# Fitting a helical minibinder to a PNKP phosphatase domain

The target is a polynucleotide kinase (PNKP) phosphatase domain-containing protein from Thermoprotei, and the sequence used here may be a single domain of it.

Target sequence: MLAACFDIDGVLIDNTIRLKKCLEIVGVKAIEELSGESKSLFWKLFLSERFLSLDRPRPLGISYVYRAVNKGYKVVIVTGRPERLREATINQLNEFRISFDEIYFRRDNDFRKDFVVKPEIIRMLTYKYDFKEFHDDEEEILRRIAHFIKNAEFYHHKPNKVVLLNNLLQWSE

The site centers on a target helix bearing P59, L60, I62, S63, Y64, Y66, R67 and N70. Around it lie D14 and P57 in loops, the neighboring pair F96 and R97, and a stretch from N160 to V162 that runs from a loop into a strand.

The binder has 69 residues and meets this site with two helices.

Starting binder: METPEEKIEKLIPTFEFLIDLLFDKIKEIIDNSGDEEDAEEKVQELIREVFAVMPELAEEVIEKIRKQQ

Here is the predicted structure of the unmutated complex.
């Protein structure tokens, strides 16, 4: 089945209000300033249901979902959000009328970086899906996927812009 | 099994919703920016990027509507 793969945060959903709120609670200005207990508290708050309602739909990312549907692709979501957020996340996506065929989450006890977890999930899905598009806001994740998927387009989502990363194939050789 | 025509018909109301989301996002950018020049640049970039994606969808929707008549 032909498919397009989408991340949630930074692609379909703008989480900057939730991010700012959680940073304010722990007393720092940027995620890079997190250390020790402030880092632990931040991730506990950020990956909780408590502040999910602060998120907003991201129309640029959602427009690419509609484009993928119009191409006849299955829409497969692969998120670094933990499995315990499944119900709240699906409710959020439905509220924003974001259409999808399947959704995959990080396991609750898997604390590895997104650039390890997401490519691992995607690799396991290649037996079912012929992925033609990848959409993520982290370039490193796209570079990792490009190591094992060669016939796809890689879209790097920035706040108000989307960049097609053509050089990944040349670089990843 | 959904036909391409059935998919397109569902997309027409979706364009209206997507435009509403776009206006909401534009308002958010303006409200959260302390610099009018920076806000204008971000809004122009967003409109251009969404418009580039939307005309492709609009063309397909229009063509499918014409075939149904």
């Amino acid at each position: 089945m032909l498919a397009a793969c989408f991340d949630i945060d930074g692609v379909l959903i703008d989480n900057t209000i939730r991010l700012k709120k959680c940073l304010e609670i722990v007393g720092v200005k940027a995620i890079e300033e997190l250390s020790g207990e402030s880092k632990s508290l931040f991730w506990k708050l950020f990956l909780s249901e408590r502040f999910l309602s602060l998120d907003r739909p991201r129309p640029l990312g959602i427009s690419y979902v509609y484009r993928a549907v119009n191409k006849g692709y299955k829409v497969v979501i692969v998120t670094g959000r933990p499995e315990r957020l499944r119900e709240a996340t699906i409710n959020q996506l439905n509220e924003f009328r974001i259409s999808f065929d399947e959704i995959y989450f990080r396991r609750d006890n898997d604390f590895r970086k997104d650039f390890v977890v997401k490519p691992e999930i995607i690799r396991m899905l290649t037996y079912k899906y012929d992925f033609k598009e990848f959409h993520d806001d982290e370039e490193e994740i796209l570079r990792r996927i490009a190591h094992f998927i060669k016939n796809a387009e890689f879209y790097h989502h920035k706040p108000n812009k989307v960049v097609l990363l053509n050089n990944l194939l040349q670089w990843s050789e | 099994m959904e036909t391409p025509e059935e998919k397109i018909e569902k997309l027409i109301p979706t364009f209206e919703f997507l435009i509403d989301l776009l206006f909401d996002k534009i308002k958010e950018i303006i409200d959260n920016s302390g610099d009018e020049e920076d806000a204008e640049e971000k809004v122009q970039e967003l409109i251009r990027e969404v418009f580039a994606v939307m005309p492709e969808l609009a063309e397909e929707v229009i063509e499918k509507i014409r075939k149904q008549q």

Each round makes one or two substitutions in the baseline, the best design so far, and is judged against it. All structures and outcomes here are computed predictions, untested by experiment.

## The central target helix and its flanks

How would you describe the impact of K42Q/L57I on binding? Strongly positive, the prediction says, and the pair becomes the baseline. Both positions are on binder helix 2. K42 only grazes target N160, whereas Q42 hydrogen bonds to it, a natural pairing of two amides. L57 has no consistent contact, but I57 settles against target S63, Y66 and R67 and makes a backbone hydrogen bond to N70.

Nearby, binder E56 gains a salt bridge with target R67, while binder L11 leaves target N70. Helix 2 appears better seated, though the credit cannot be divided between the substitutions.

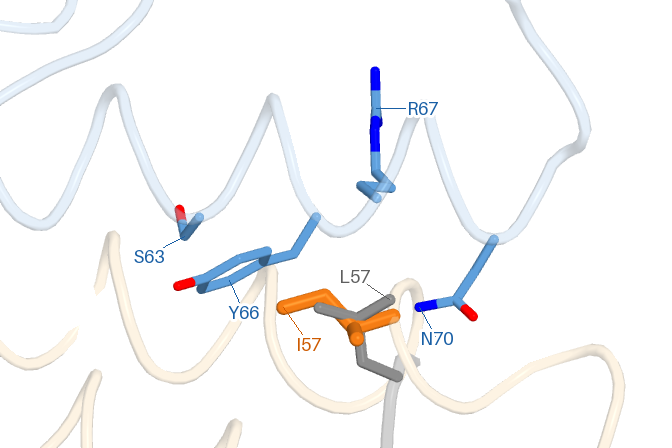
L57I beside target S63, Y66, R67 and N70, with the old side chain gray, the new one orange and target residues blue, as in all the close-ups. Each close-up shows one of several predicted models, with close polar atoms joined by dashes; the text follows the consensus of the predictions, so the two can differ.

Should L18I be avoided? Not necessarily; it is predicted to be neutral, and the baseline stays. On binder helix 1, L18 lies against target P59 and S63, while I18 touches S63 and Y66. The two side chains are equally large and hydrophobic, so trading the proline for the tyrosine ring plausibly comes out even.

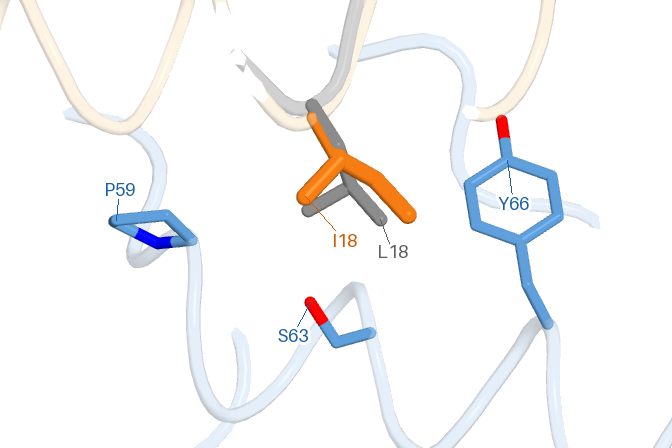
L18I with target P59, S63 and Y66.

Would you expect L21I/L22A to help this binder engage the target? No, it should hinder engagement, so the pair is dropped. On helix 1, I21 keeps the leucine's contacts with target P57 and P59, and A22 rests against P59, which L22 only brushed. However, binder L18 shifts from target P59 to I62, and binder K25 also loses P59. A poorer overall fit around that proline may be the cost, but neither substitution is tested alone.

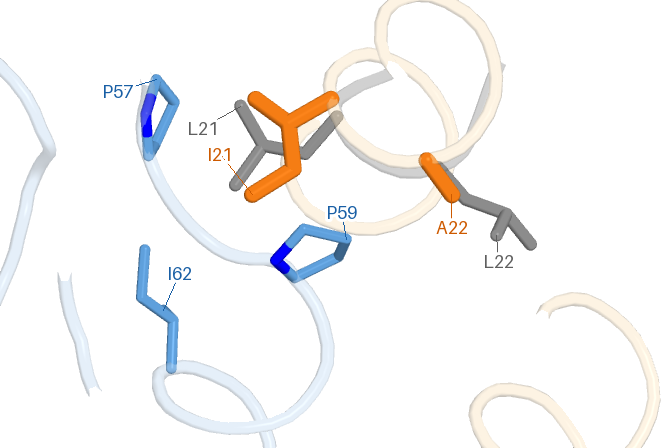
L21I/L22A near target P57, P59 and I62.

## Charged positions around the interface

How does E49V/E56D alter the interaction between binder and target? The predicted interaction is greatly diminished, and the baseline stands. The model can no longer place the binder with confidence, so only the old contacts can guide us. On helix 2, E49 lies against target L60 and K161 and hydrogen bonds to the backbone of V162, while E56 pairs with target R67. Valine has no polar side chain, and aspartate is one carbon shorter than glutamate, so either change could remove an anchor.

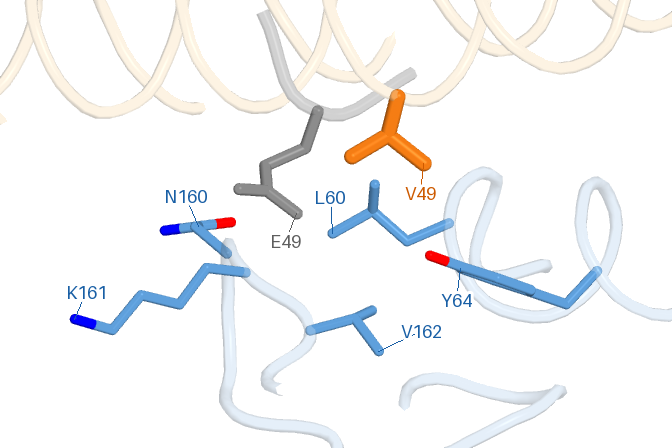
E49V with target L60, Y64, N160, K161 and V162.

What impact does E59Q have on binding? Negligible, most likely, and it is not kept. This helix 2 position has no lasting target contact as either glutamate or glutamine, so there is little for the charge to affect. Binder F17 picks up target Y66 and binder L18 moves from target P59 to I62, with no apparent net effect.

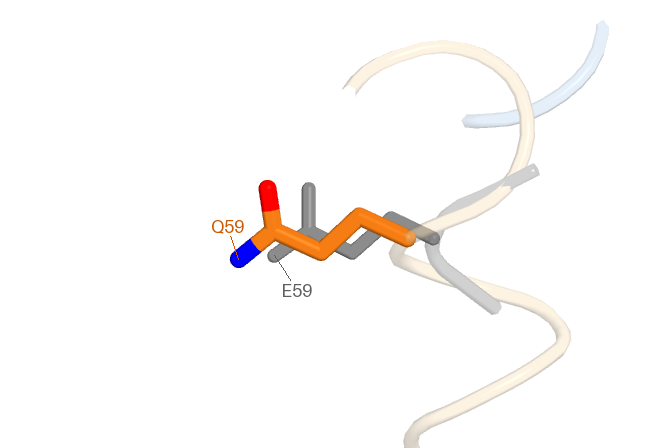
E59Q, with no target residue close enough to draw.

Is K25Y/I57W one to avoid? Yes, predicted binding drops sharply, and the pair is discarded. On helix 1, K25 forms a salt bridge with target D14 and touches P59. Y25 still reaches both and hydrogen bonds to D14, but the charge pairing is gone. On helix 2, W57 touches only target N70, giving up isoleucine's fit against S63, Y66 and R67.

Binder E56 also stops lying against target R67, and binder E28 moves away from the like charge of target D14, a relief that is evidently too small. Tryptophan may be too bulky for this spot, although the lost salt bridge could matter as well.

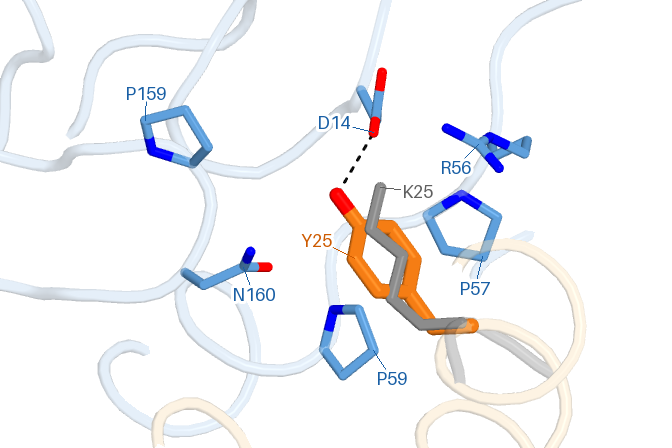
K25Y among target D14, R56, P57, P59, P159 and N160.

Would you expect E45R to help engagement? No, it should get in the way, so E45 stays. This helix 2 glutamate rests against target K161. Arginine does too, but puts a positive charge beside the lysine's own. Binder E49 also loses its hydrogen bond to the backbone of target V162, and binder L18 slides from target P59 to I62. Repulsion that unsettles this edge of the interface is a reasonable reading.

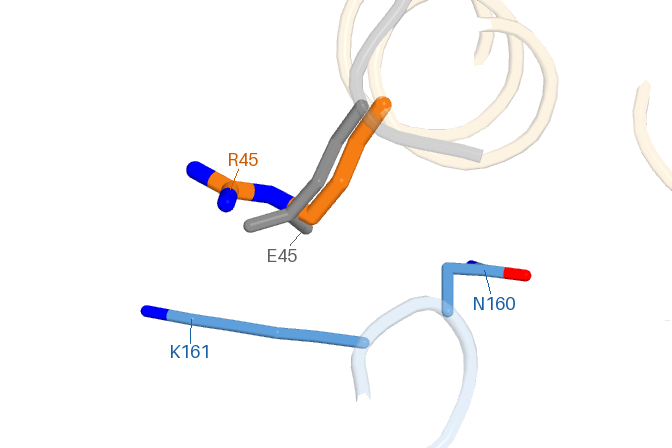
E45R next to target N160 and K161.

What does E49V do to the interaction on its own? It greatly diminishes it in the prediction, and is set aside. Again no reliable binding arrangement emerges, so this substitution is enough to account for the earlier result with E56D, whose own effect remains unknown. Glutamate seems to do two jobs here: its carbon chain lies along target L60 and K161, and its tip can accept a hydrogen bond from the V162 backbone. Short, nonpolar valine offers neither the reach nor the acceptor.

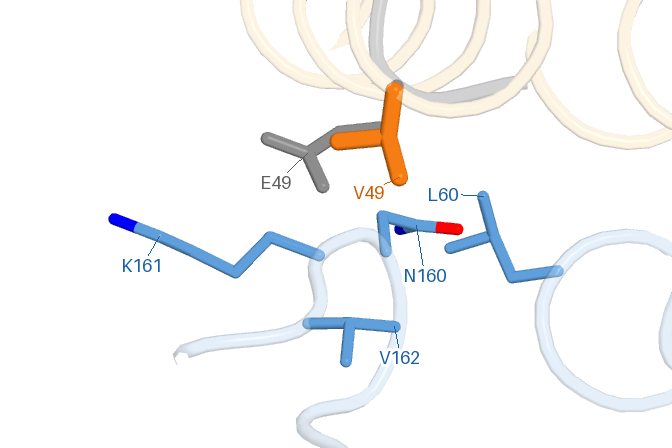
E49V facing target L60, N160, K161 and V162.

## The Y66 face and the N160 loop

How would you describe the effect of F17H/L18I on binding? Positive, most likely, and both substitutions enter the baseline. On helix 1, F17 simply leans on target F96 and R97. H17 stays against R97 and adds hydrogen bonds to target Y66, R97 and the backbone of F96. I18 again trades target P59 for Y66 while keeping S63.

Since L18I alone looks neutral, histidine is the likelier source of the gain. It keeps a flat ring while adding nitrogens that suit the polar groups around it.

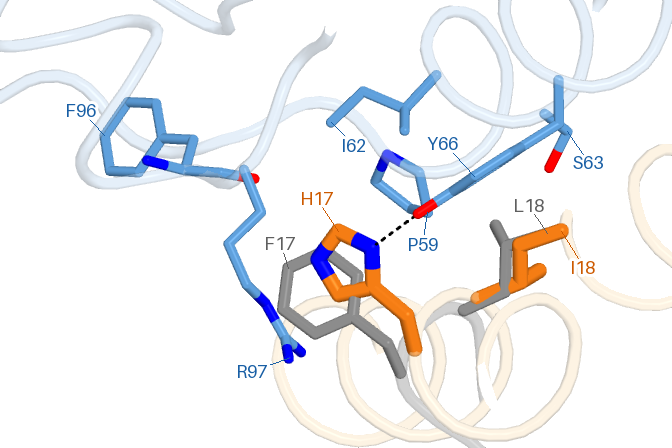
F17H/L18I with target P59, I62, S63, Y66, F96 and R97.

Should I18A/I57L be avoided? Yes, predicted binding falls steeply, and the baseline is unchanged. No trustworthy placement is found for this variant. In the baseline, binder I18 touches target S63 and Y66, while binder I57 touches Y66 and R67, so both helices converge on one tyrosine. Alanine removes most of one side chain, and leucine restores a residue that had no consistent contact in the starting design. Weakening both sides together may be too much, though their shares are unknown.

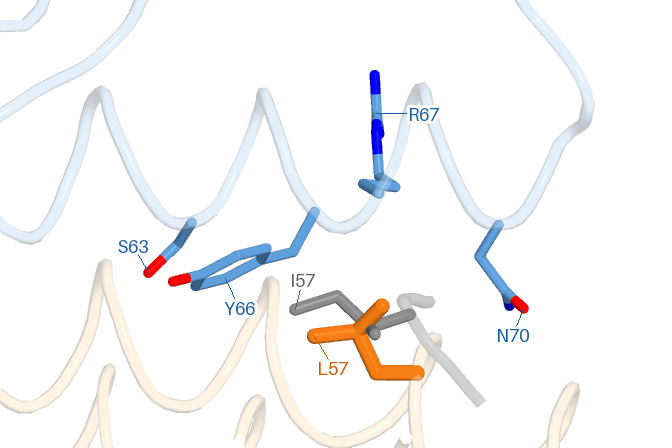
I57L beside target S63, Y66, R67 and N70.

Would you expect H17Y/L46I to help the binder engage? No, engagement seems unaffected in the model, and the pair is not carried forward. Y17 gives up histidine's hydrogen bonds to target Y66 and R97, but lies against Y66, F96 and R97 and keeps the bond to the F96 backbone. On helix 2, I46 retains leucine's contact with target N160 and adds L60. Position 17 may accept either polar ring, or a gain at one position may hide a loss at the other.

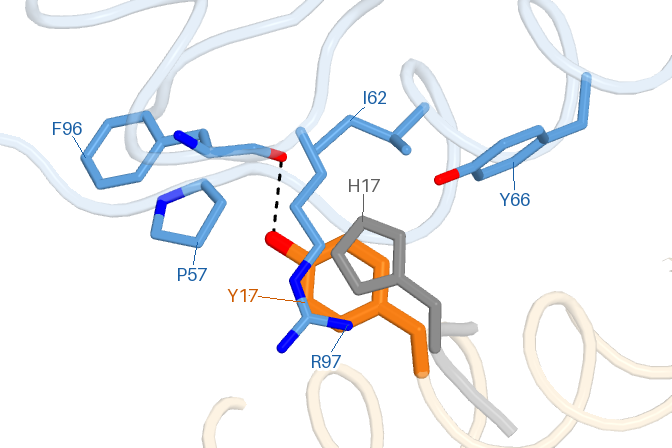
H17Y with target P57, I62, Y66, F96 and R97.

How does Q42L/L46N change the interaction? It is predicted to weaken it, so both are left behind. These helix 2 positions effectively swap chemistry around target N160. L42 loses glutamine's hydrogen bond and hardly reaches the asparagine, while N46 forms a hydrogen bond in place of leucine's nonpolar contact. Binder E45 also comes away from target K161. The placement of the polar and hydrophobic groups seems to matter, since the new bond does not make up for the losses.

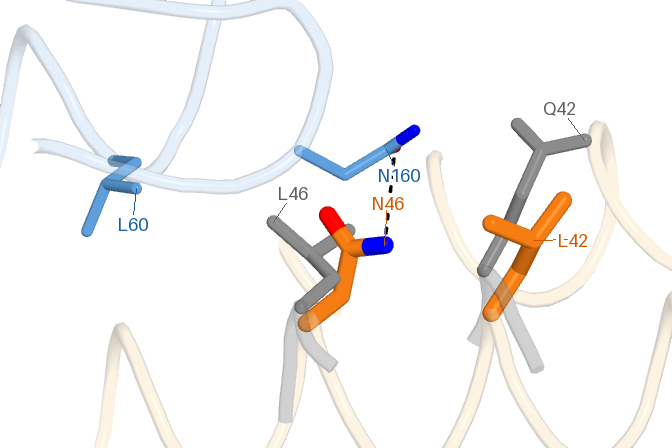
Q42L/L46N near target L60 and N160.

What is the impact of L21E/E49D on binding? Strongly negative, most likely, and the pair is rejected. The model cannot settle on how this binder sits. Binder L21 normally covers target P57, P59 and I62, a nonpolar patch where a carboxylate would be costly to bury. D49 keeps its charge but may be too short to reach the backbone of target V162. That would fit the valine result, but L21E could also be responsible.

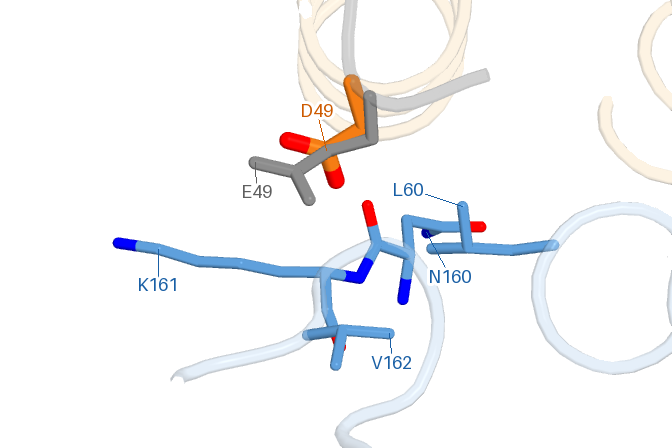
E49D laid onto the earlier design's pose, with target L60, N160, K161 and V162.

## The binder's N-terminal region

Is there reason to avoid M1H? Not really; it is predicted to be neutral, and the baseline keeps its methionine. The binder's first residue sits in a loop, and neither side chain makes a persistent contact with the target.

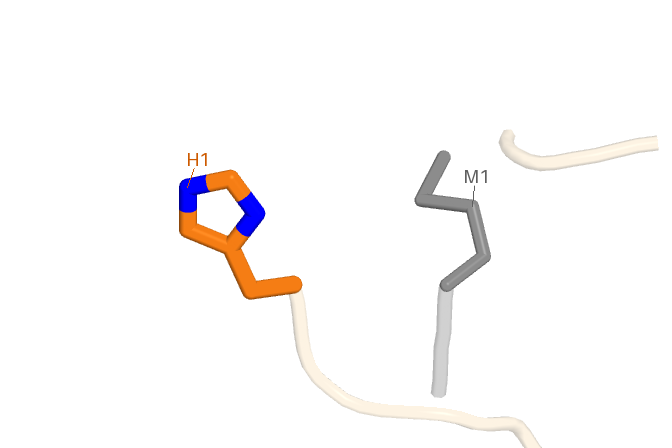
M1H, with the old binder laid onto the new pose and no target residue close enough to draw.

Would you expect P13A to help this binder engage the target? Yes, it should help, and it joins the baseline. Neither residue at this helix 1 position has a consistent target contact, so contacts do not explain the gain. Proline lacks the backbone NH that helices use for hydrogen bonding, while alanine favors helices. The substitution may therefore steady the stretch that presents binder T14, H17 and I18.

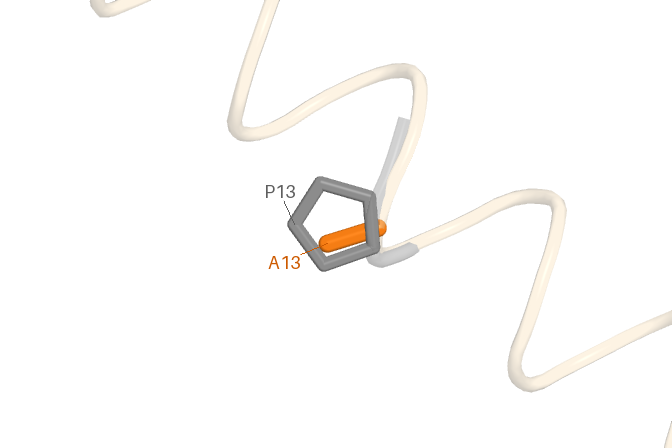
P13A, with no target residue close enough to draw.

## What this target wants

The best design carries P13A/F17H/L18I/K42Q/L57I. It is predicted to bind far better than the start, with a confidently modeled interface.

Final binder: METPEEKIEKLIATFEHIIDLLFDKIKEIIDNSGDEEDAEEQVQELIREVFAVMPEIAEEVIEKIRKQQ

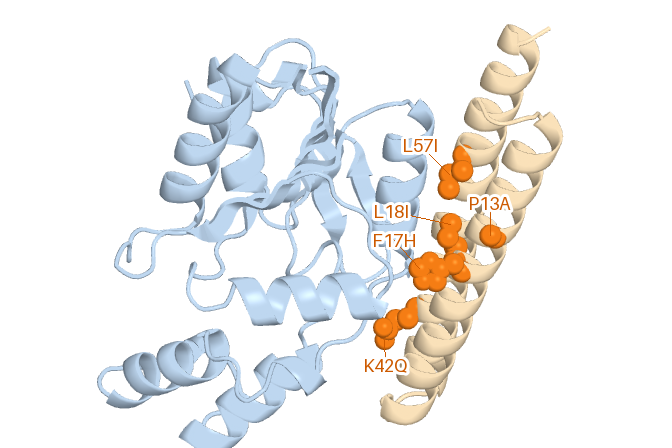
The whole final complex, with the target pale blue, the binder pale orange and side chains that differ from the start as orange spheres.

The predictions favor a hydrophobic center. Binder position 18 takes leucine or isoleucine near target S63, L21 covers target P57, P59 and I62, and I57 meets target Y66 and R67. Binder V50 and V53, never varied, rest on the same target helix, while binder E60 and K64 reach target N70.

Around that center, they favor well-placed polar groups. The clearest case is glutamate at binder position 49, reaching the backbone of target V162. Position 17 suits histidine, or possibly tyrosine, bonding to the backbone of target F96. Binder Q42 and L46 meet target N160, while binder K25 and E56 pair with target D14 and R67, though none of these four is varied alone. Away from the contacts, alanine is preferred to proline at binder position 13, and positions 1 and 59 tolerate the changes tried.

The predictions argue most directly against valine at binder position 49 and arginine at 45, beside target K161. With less certainty, because the changes come in pairs, they also discourage shrinking 18, placing isoleucine or a charge at 21, shortening 49 to aspartate, swapping the chemistry of 42 and 46, removing the charge at 25, or putting leucine or tryptophan at 57.